# Fitting an antibody to a Rieske domain-containing protein

How do you cover a greasy patch without stranding the polar groups around it? This site on a Rieske domain-containing protein sets proline, leucine and phenylalanine among glutamates, amides and an arginine. Burying the former is favorable, while the latter need partners to replace the water they lose.

Target: MGSAYRRVKIFNSQSAMEQVFVEKAIRVLRVGEQKVCLAKTKGEFFAFEALCPHQKQPLSEGSLNAFEEIICPLHFYRFNLKTGQEANRLCQDLKTFPLEIEADGVYVRVY

Starting antibody Fv: VH: QITLKESGPTLVKPTQTLTLTCTFSGFSISESKVAASWIRQPPGKALEWLALIFYKDVTFNNPSLKSRLTVTKDTSKNQVVLTMTNMDPVDTATYYCARLYGSPMIDYWGQGTLVTVSS VL: DIQMTQSPSSLSTSVGDRVTITCRASQGISYEVAWYQQKPGKAPKLLIYEASELQSGVASRFSGSGSGTDFTFTISSLQPEDVATYFCQQFDTLSTTFGQGTKLEIK

Here is the predicted structure of the unmutated complex.
Amino acid sequence: MGSAYRRVKIFNSQSAMEQVFVEKAIRVLRVGEQKVCLAKTKGEFFAFEALCPHQKQPLSEGSLNAFEEIICPLHFYRFNLKTGQEANRLCQDLKTFPLEIEADGVYVRVY
Amino acid sequence: QITLKESGPTLVKPTQTLTLTCTFSGFSISESKVAASWIRQPPGKALEWLALIFYKDVTFNNPSLKSRLTVTKDTSKNQVVLTMTNMDPVDTATYYCARLYGSPMIDYWGQGTLVTVSS
Amino acid sequence: DIQMTQSPSSLSTSVGDRVTITCRASQGISYEVAWYQQKPGKAPKLLIYEASELQSGVASRFSGSGSGTDFTFTISSLQPEDVATYFCQQFDTLSTTFGQGTKLEIK
């Protein structure tokens, strides 16, 4: 059986989400008891765990590049936003969360 | 606006320790996205990376020189310091400091300082 | 370490000509290549990052391409102010390495 998950509405529309994000913006959202980063790069949105897997550095203090990676400022570990994999496999994968954009809002699936 | 300036001795004798200071202007080295690097270029040869210092003073030295290198930050002076022990004539080079911002690429370089190692 | 072998080592050409400089990595890398310009007595200047991305404030005549082991830097139409040494860098690993440089001159 796969992981249990919750589906949580984070915006009332895609337009509402688009209005508060510029390119390469990273924001921290509280989704229940869990902190989730939401980031925009190359016009797409990605959700992932707020703390770097390596040493729990807040990823909101990091950077995004043109290759859909979140870069932790502590050692410049680069995590792919689609797969969570660190570019050189130097630490465990970053946990990512699916975003679901629907007519009635934007939802994140957190595990 | 953003500038980096290396300072230190230009002549060092074999076996001595070299200390170089990089002074940063136009930004703070305490910013979480800022890392600093030291790179050298022997005359007529390729650039060689020496060391990195990241946010929270985490460091990574070139393995081929590992025990010879120490890099530190002094955030109150907005400076990064390289110490390199047991200098040899083959270490004669122009030494650069550099800034990395948000990724492992270098966006600003210092002008460099030539360090000559000879008796 | 990943070695970057740059060619040619020097190049002399005319204003308006297309200039091509290549770097070959000793093992496969992805996009983690940057290109720098350095004029005599001056600090190096970043032109291209992530193989093909133009740094802010850099003229559009400069470009980069490539992946794997072969990376190319191009000046579409050489200008007098482009006389400099150009070099590549790989940053796929923290043990970053540089090409030996290409000295570009105008005939």

All complexes here are modeled, and all binding outcomes are predictions rather than measurements. HC and LC mark the binder's heavy and light chains, numbered sequentially, and residues without a chain label belong to the target. Each trial mutates the baseline, the best design so far.

## Trial 1: HC K56Y

Relative to the baseline, HC K56Y makes the predicted interaction weaker. The CDR-H2 lysine hydrogen-bonds to Q57 and lies against L74, jobs that suit a flexible chain with a polar tip. Tyrosine cannot be placed reliably, so its contacts are unknown. Lysine stays.

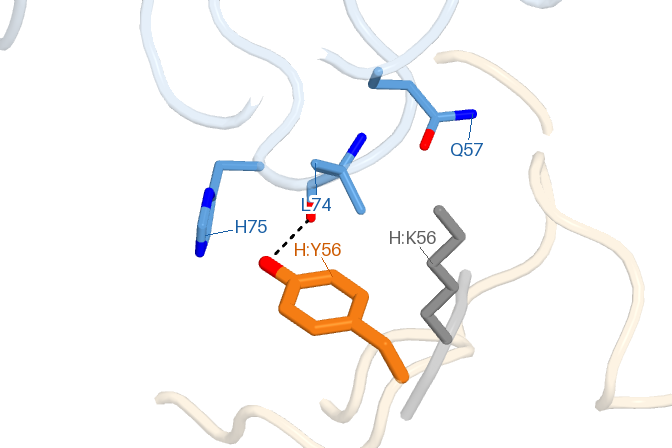
HC K56Y near Q57, L74 and H75, with the old side chain gray, the new one orange and target residues blue. Dashes in these pictures mark polar contacts in a single prediction; some don't hold up in repeat predictions, and the text doesn't count them.

## Trial 2: HC F54L

According to the prediction, the HC F54L variant binds far better than the baseline. In CDR-H2, phenylalanine touches L74, H75 and F76, and leucine keeps H75 and F76. HC Y55 now reaches P73, HC F60 reaches H75 and LC L94 reaches F76, although LC Y31 loses its hydrogen bond to R78. The smaller hydrophobe may let its neighbors settle closer. This becomes the baseline.

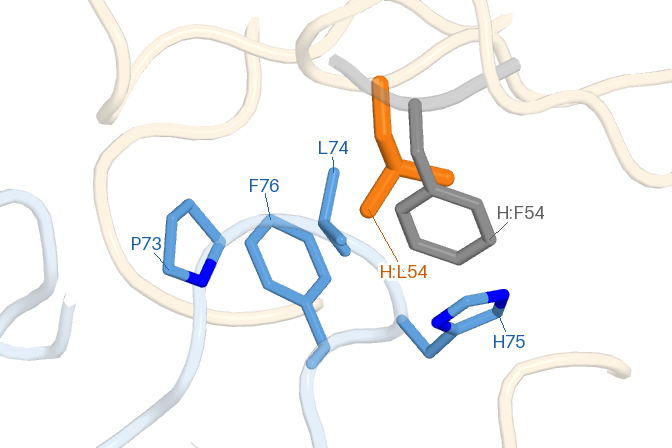
HC F54L beside P73, L74, H75 and F76.

## Trial 3: HC M105Y/LC D92K

Once HC M105Y/LC D92K is made, the binder is expected to grip more tightly than the baseline. In CDR-L3, lysine gives up aspartate's salt bridge to R78, keeps the backbone hydrogen bonds to R78 and N88, and adds a side-chain bond to N88. LC E32 stops packing against R78. HC 105 makes no lasting contact in either form. The credit cannot be divided, and both mutations carry forward.

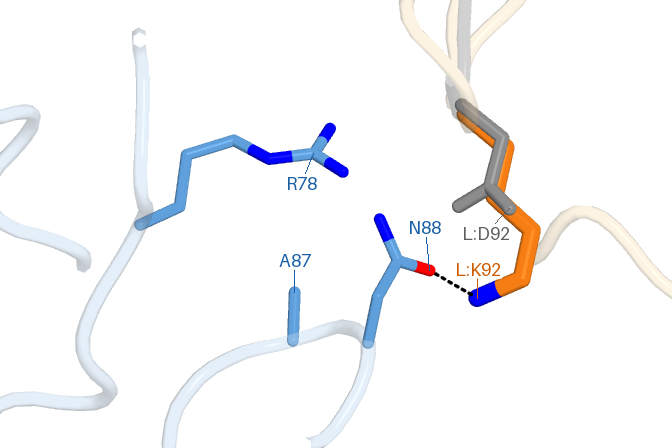
LC D92K beside R78, A87 and N88.

## Trial 4: HC A35W

Here is the call for HC A35W: predicted binding is sharply down. The CDR-H1 alanine rests against F76. Tryptophan also reaches P73, and contacts with S63 appear elsewhere. These gains do not explain the drop, though the large ring may strain the fit. Alanine stays.

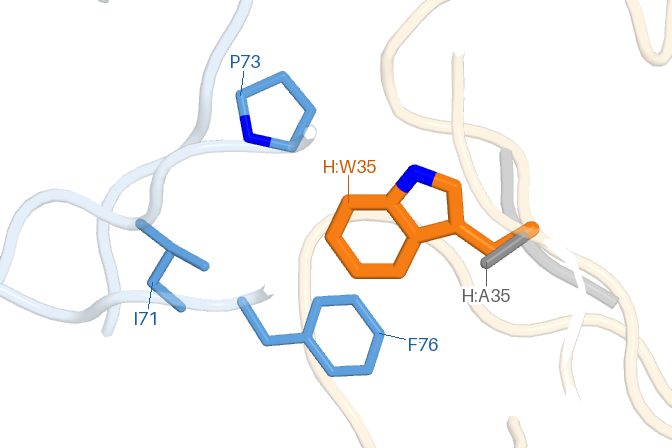
HC A35W near I71, P73 and F76.

## Trial 5: HC L54R

The binder bearing HC L54R is predicted to stick far worse than the baseline. Leucine here covers L74, H75 and F76, whereas arginine loses L74 and hydrogen-bonds to the H75 backbone. That bond probably cannot repay burying a charge on a largely nonpolar patch. Leucine stays.

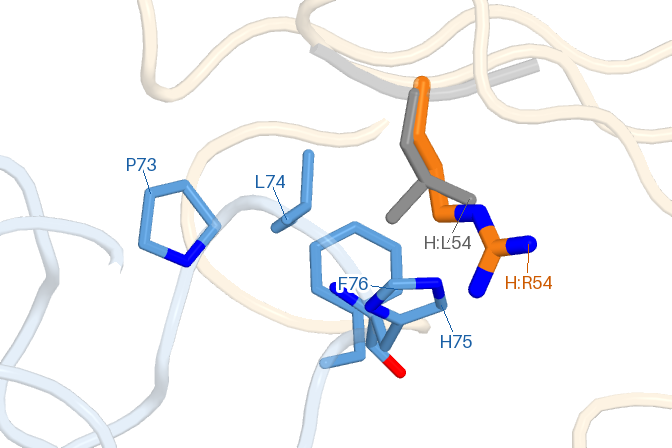
HC L54R beside P73, L74, H75 and F76.

## Trial 6: HC K33L/A35I

Relative to the baseline, HC K33L/A35I makes the modeled interaction much weaker. In CDR-H1, lysine grazes E61, G62 and S63, while alanine meets F76. Neither replacement has a dependable placement, so the cause is unresolved. The pair is dropped.

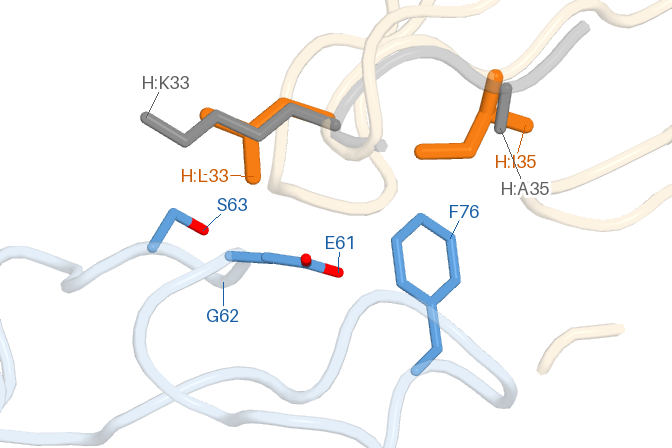
HC K33L/A35I near E61, G62, S63 and F76.

## Trial 7: HC A35G/S103G

According to the prediction, HC A35G/S103G binds about as well as the baseline. Glycine at HC 35 loses the F76 contact, HC 103 still skims I71 and F76, and HC S32 gains P73. The alanine methyl seems dispensable, at least in this pairing. The baseline stands.

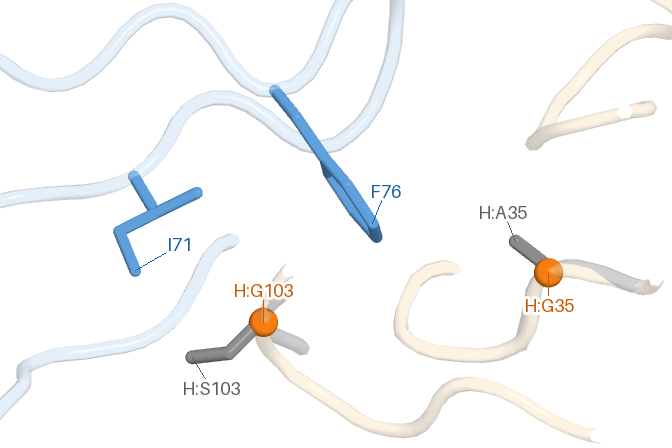
HC A35G/S103G near I71 and F76.

## Trial 8: LC E32L

Once LC E32L is made, the computed grip is looser than the baseline's. The CDR-L1 glutamate forms a salt bridge with R78. Leucine touches that arginine but cannot balance its charge, a likely reason for the decline. LC K92 also loses hydrogen bonds to R78 and N88. Glutamate stays.

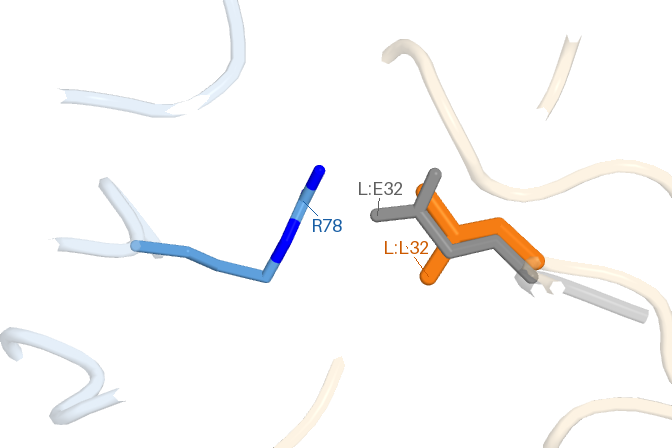
LC E32L beside R78.

## Trial 9: HC P104F

The call for HC P104F is that predicted binding is down. The CDR-H3 proline sits against F76. Phenylalanine touches F76 and R78, but LC L94 loses F76, suggesting that the bigger ring displaces a neighbor. Proline stays.

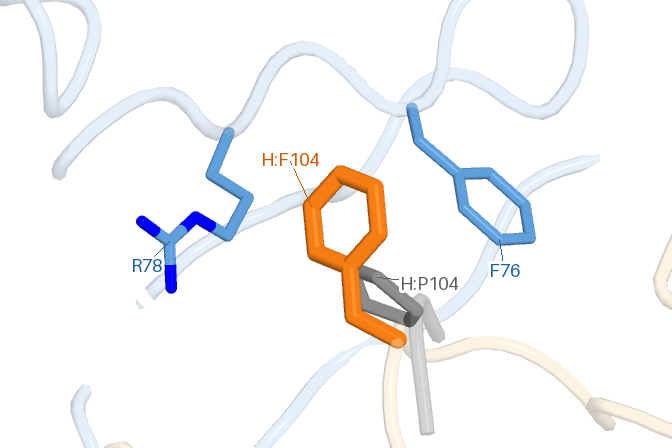
HC P104F beside F76 and R78.

## Trial 10: HC K33N/LC K92E

The binder bearing HC K33N/LC K92E is expected to stick about as well as the baseline. Asparagine replaces lysine's glancing contacts with hydrogen bonds to the E61 and G62 backbone. Glutamate at LC 92 gains a salt bridge to R78 but loses the backbone bonds to R78 and N88. Gains and losses may cancel, and neither mutation is kept.

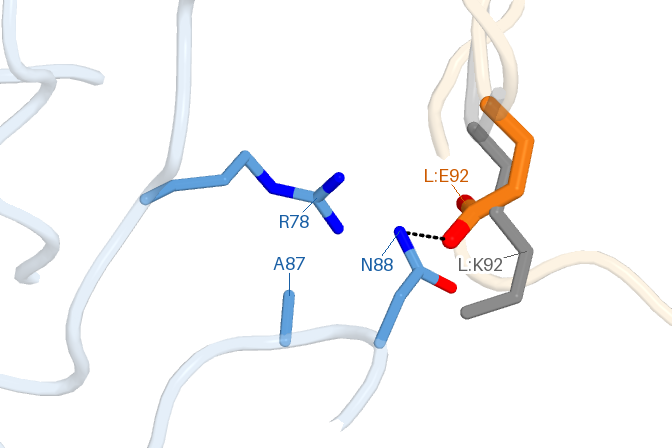
LC K92E beside R78, A87 and N88.

## Trial 11: HC P104W

Relative to the baseline, HC P104W weakens the predicted interaction. Tryptophan retains proline's contact with F76 and hydrogen-bonds to its backbone, yet LC L94 again loses F76. Both aromatics tried here appear too bulky, and proline remains.

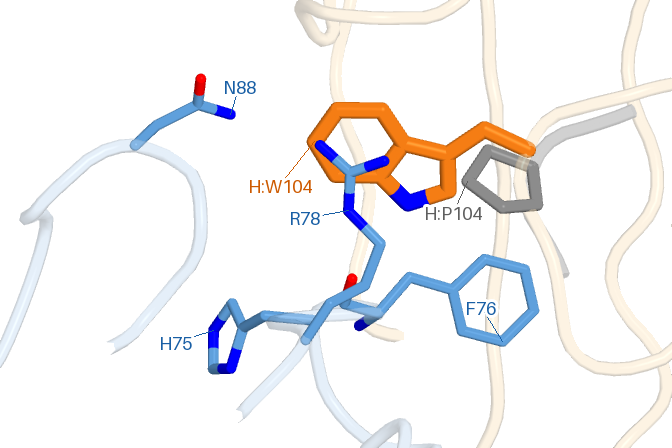
HC P104W near H75, F76, R78 and N88.

## Trial 12: HC F60Y

According to the prediction, HC F60Y binds much like the baseline. The CDR-H2 phenylalanine leans on H75, which tyrosine only brushes, while HC S32 gains P73. The ring's contact with H75 may be worth little. The baseline is unchanged.

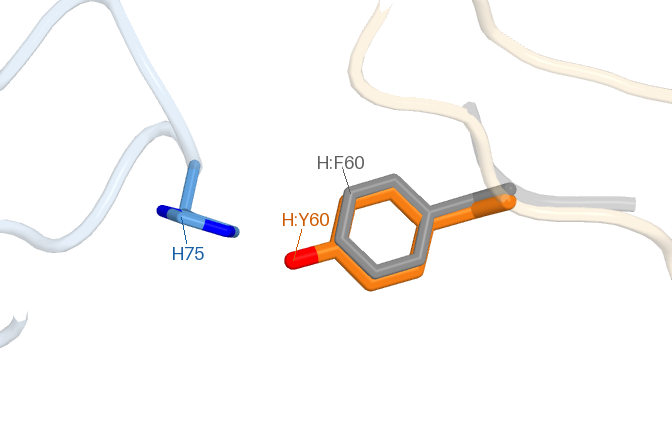
HC F60Y beside H75.

## Trial 13: HC F60Q

Once HC F60Q is made, the binder is predicted to grip more tightly than the baseline. Glutamine gives up H75 and finds no stable partner on the target, while HC S32 packs against P73 and LC E32 against R78. The benefit may be indirect, but P73 alone cannot explain it, since tyrosine brings that contact too. This becomes the baseline.

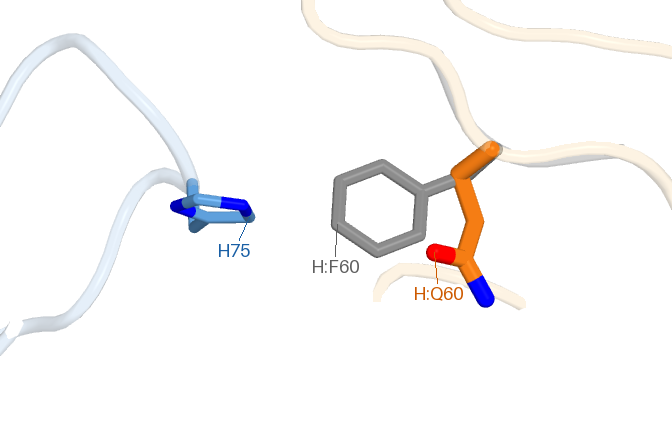
HC F60Q near H75.

## Trial 14: HC S32R

For HC S32R, the call is that computed binding is far down. The CDR-H1 serine hydrogen-bonds to the E61 backbone and touches P73. Arginine trades these for a salt bridge with E61, while HC L54 and HC Y55 lose L74, and HC Y55 also loses P73. The charge pair apparently cannot offset the disturbed packing. Serine stays.

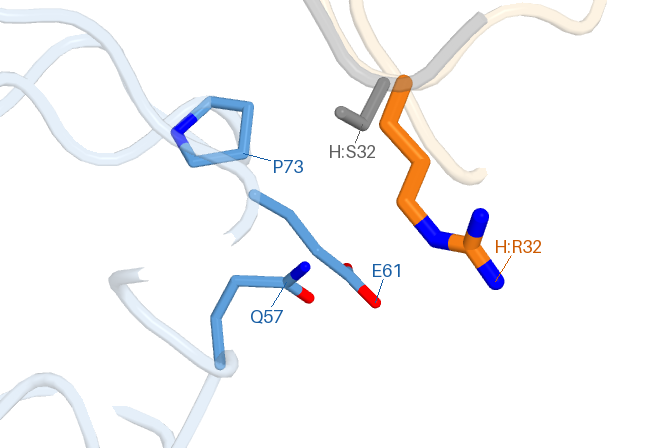
HC S32R near Q57, E61 and P73.

## Trial 15: HC Y55W/LC Y31V

The binder bearing HC Y55W/LC Y31V is modeled to stick much worse than the baseline. Tryptophan keeps P73 but exchanges Q57 and L74 for E61. Valine in CDR-L1 keeps F67 but, lacking a hydroxyl, loses tyrosine's hydrogen bonds to N65, E69 and R78. Either mutation could be responsible, and both are discarded.

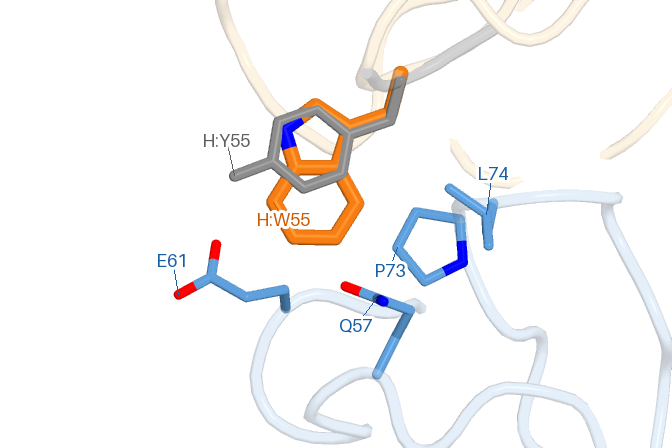
HC Y55W near Q57, E61, P73 and L74.

## Trial 16: HC K33S/G102K

Relative to the baseline, HC K33S/G102K makes the predicted interaction far weaker. Serine only grazes G62, where lysine rests. In CDR-H3, the new lysine engages S63 more closely than glycine does, but HC Y55 loses L74 and LC E53 loses A66. The fit may shift, though neither mutation is isolated. The baseline holds.

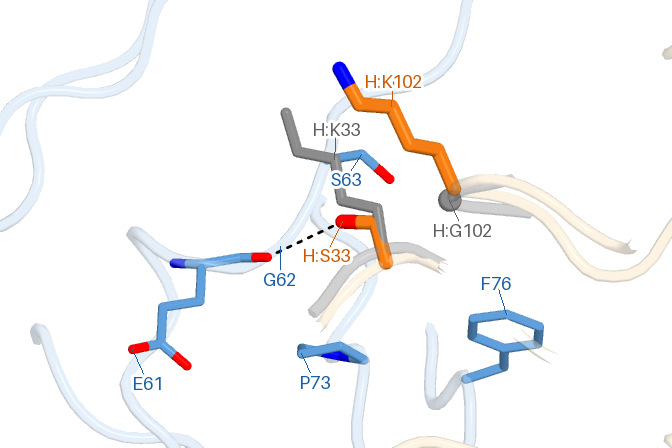
HC K33S/G102K near E61, G62, S63, P73 and F76.

## Trial 17: HC A35W

According to the prediction, HC A35W binds far worse than the baseline, which now includes HC Q60. Tryptophan keeps alanine's F76 contact and adds packing and a backbone hydrogen bond at P73, while HC Y55 loses L74. Crowding is again plausible, and alanine stays.

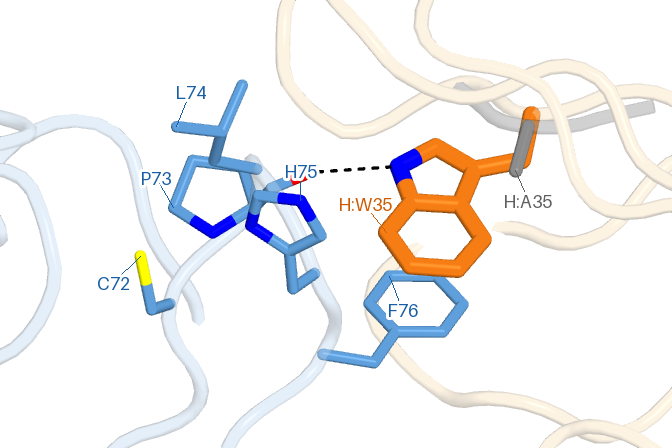
HC A35W near C72, P73, L74, H75 and F76.

## The resulting design: HC F54L/F60Q/M105Y/LC D92K

Best design overall: VH: QITLKESGPTLVKPTQTLTLTCTFSGFSISESKVAASWIRQPPGKALEWLALILYKDVTQNNPSLKSRLTVTKDTSKNQVVLTMTNMDPVDTATYYCARLYGSPYIDYWGQGTLVTVSS VL: DIQMTQSPSSLSTSVGDRVTITCRASQGISYEVAWYQQKPGKAPKLLIYEASELQSGVASRFSGSGSGTDFTFTISSLQPEDVATYFCQQFKTLSTTFGQGTKLEIK

Its interface is modeled with confidence, and its predicted binding is far better than the start's.

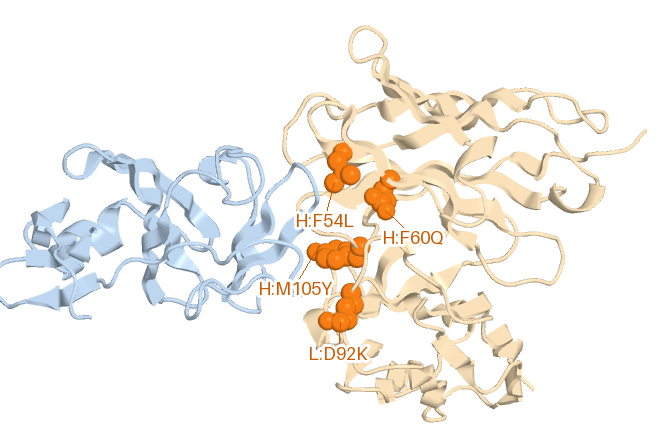
The final complex, with the target pale blue, the binder pale orange and side chains that differ from the start as orange spheres.

## What this target wants

The predictions favor compact nonpolar side chains around F76: leucine at HC 54, proline at HC 104 and a very small residue at HC 35, alongside HC L100 and LC L94. HC Y55 and HC V58 extend the cover across P73, L74 and H75.

At the rim, they favor matched polar groups: a small hydroxyl at HC 32 for the E61 backbone, lysine at HC 56 for Q57 and a carboxylate at LC 32 for R78. LC Y31 bonds to N65, E69 and R78, and LC K92 to R78 and N88, though neither is tested alone. At HC 60, glutamine is preferred to either aromatic tried.

They disfavor bulky rings at HC 35 and HC 104, and arginine at HC 32 and HC 54, even when those side chains make new contacts.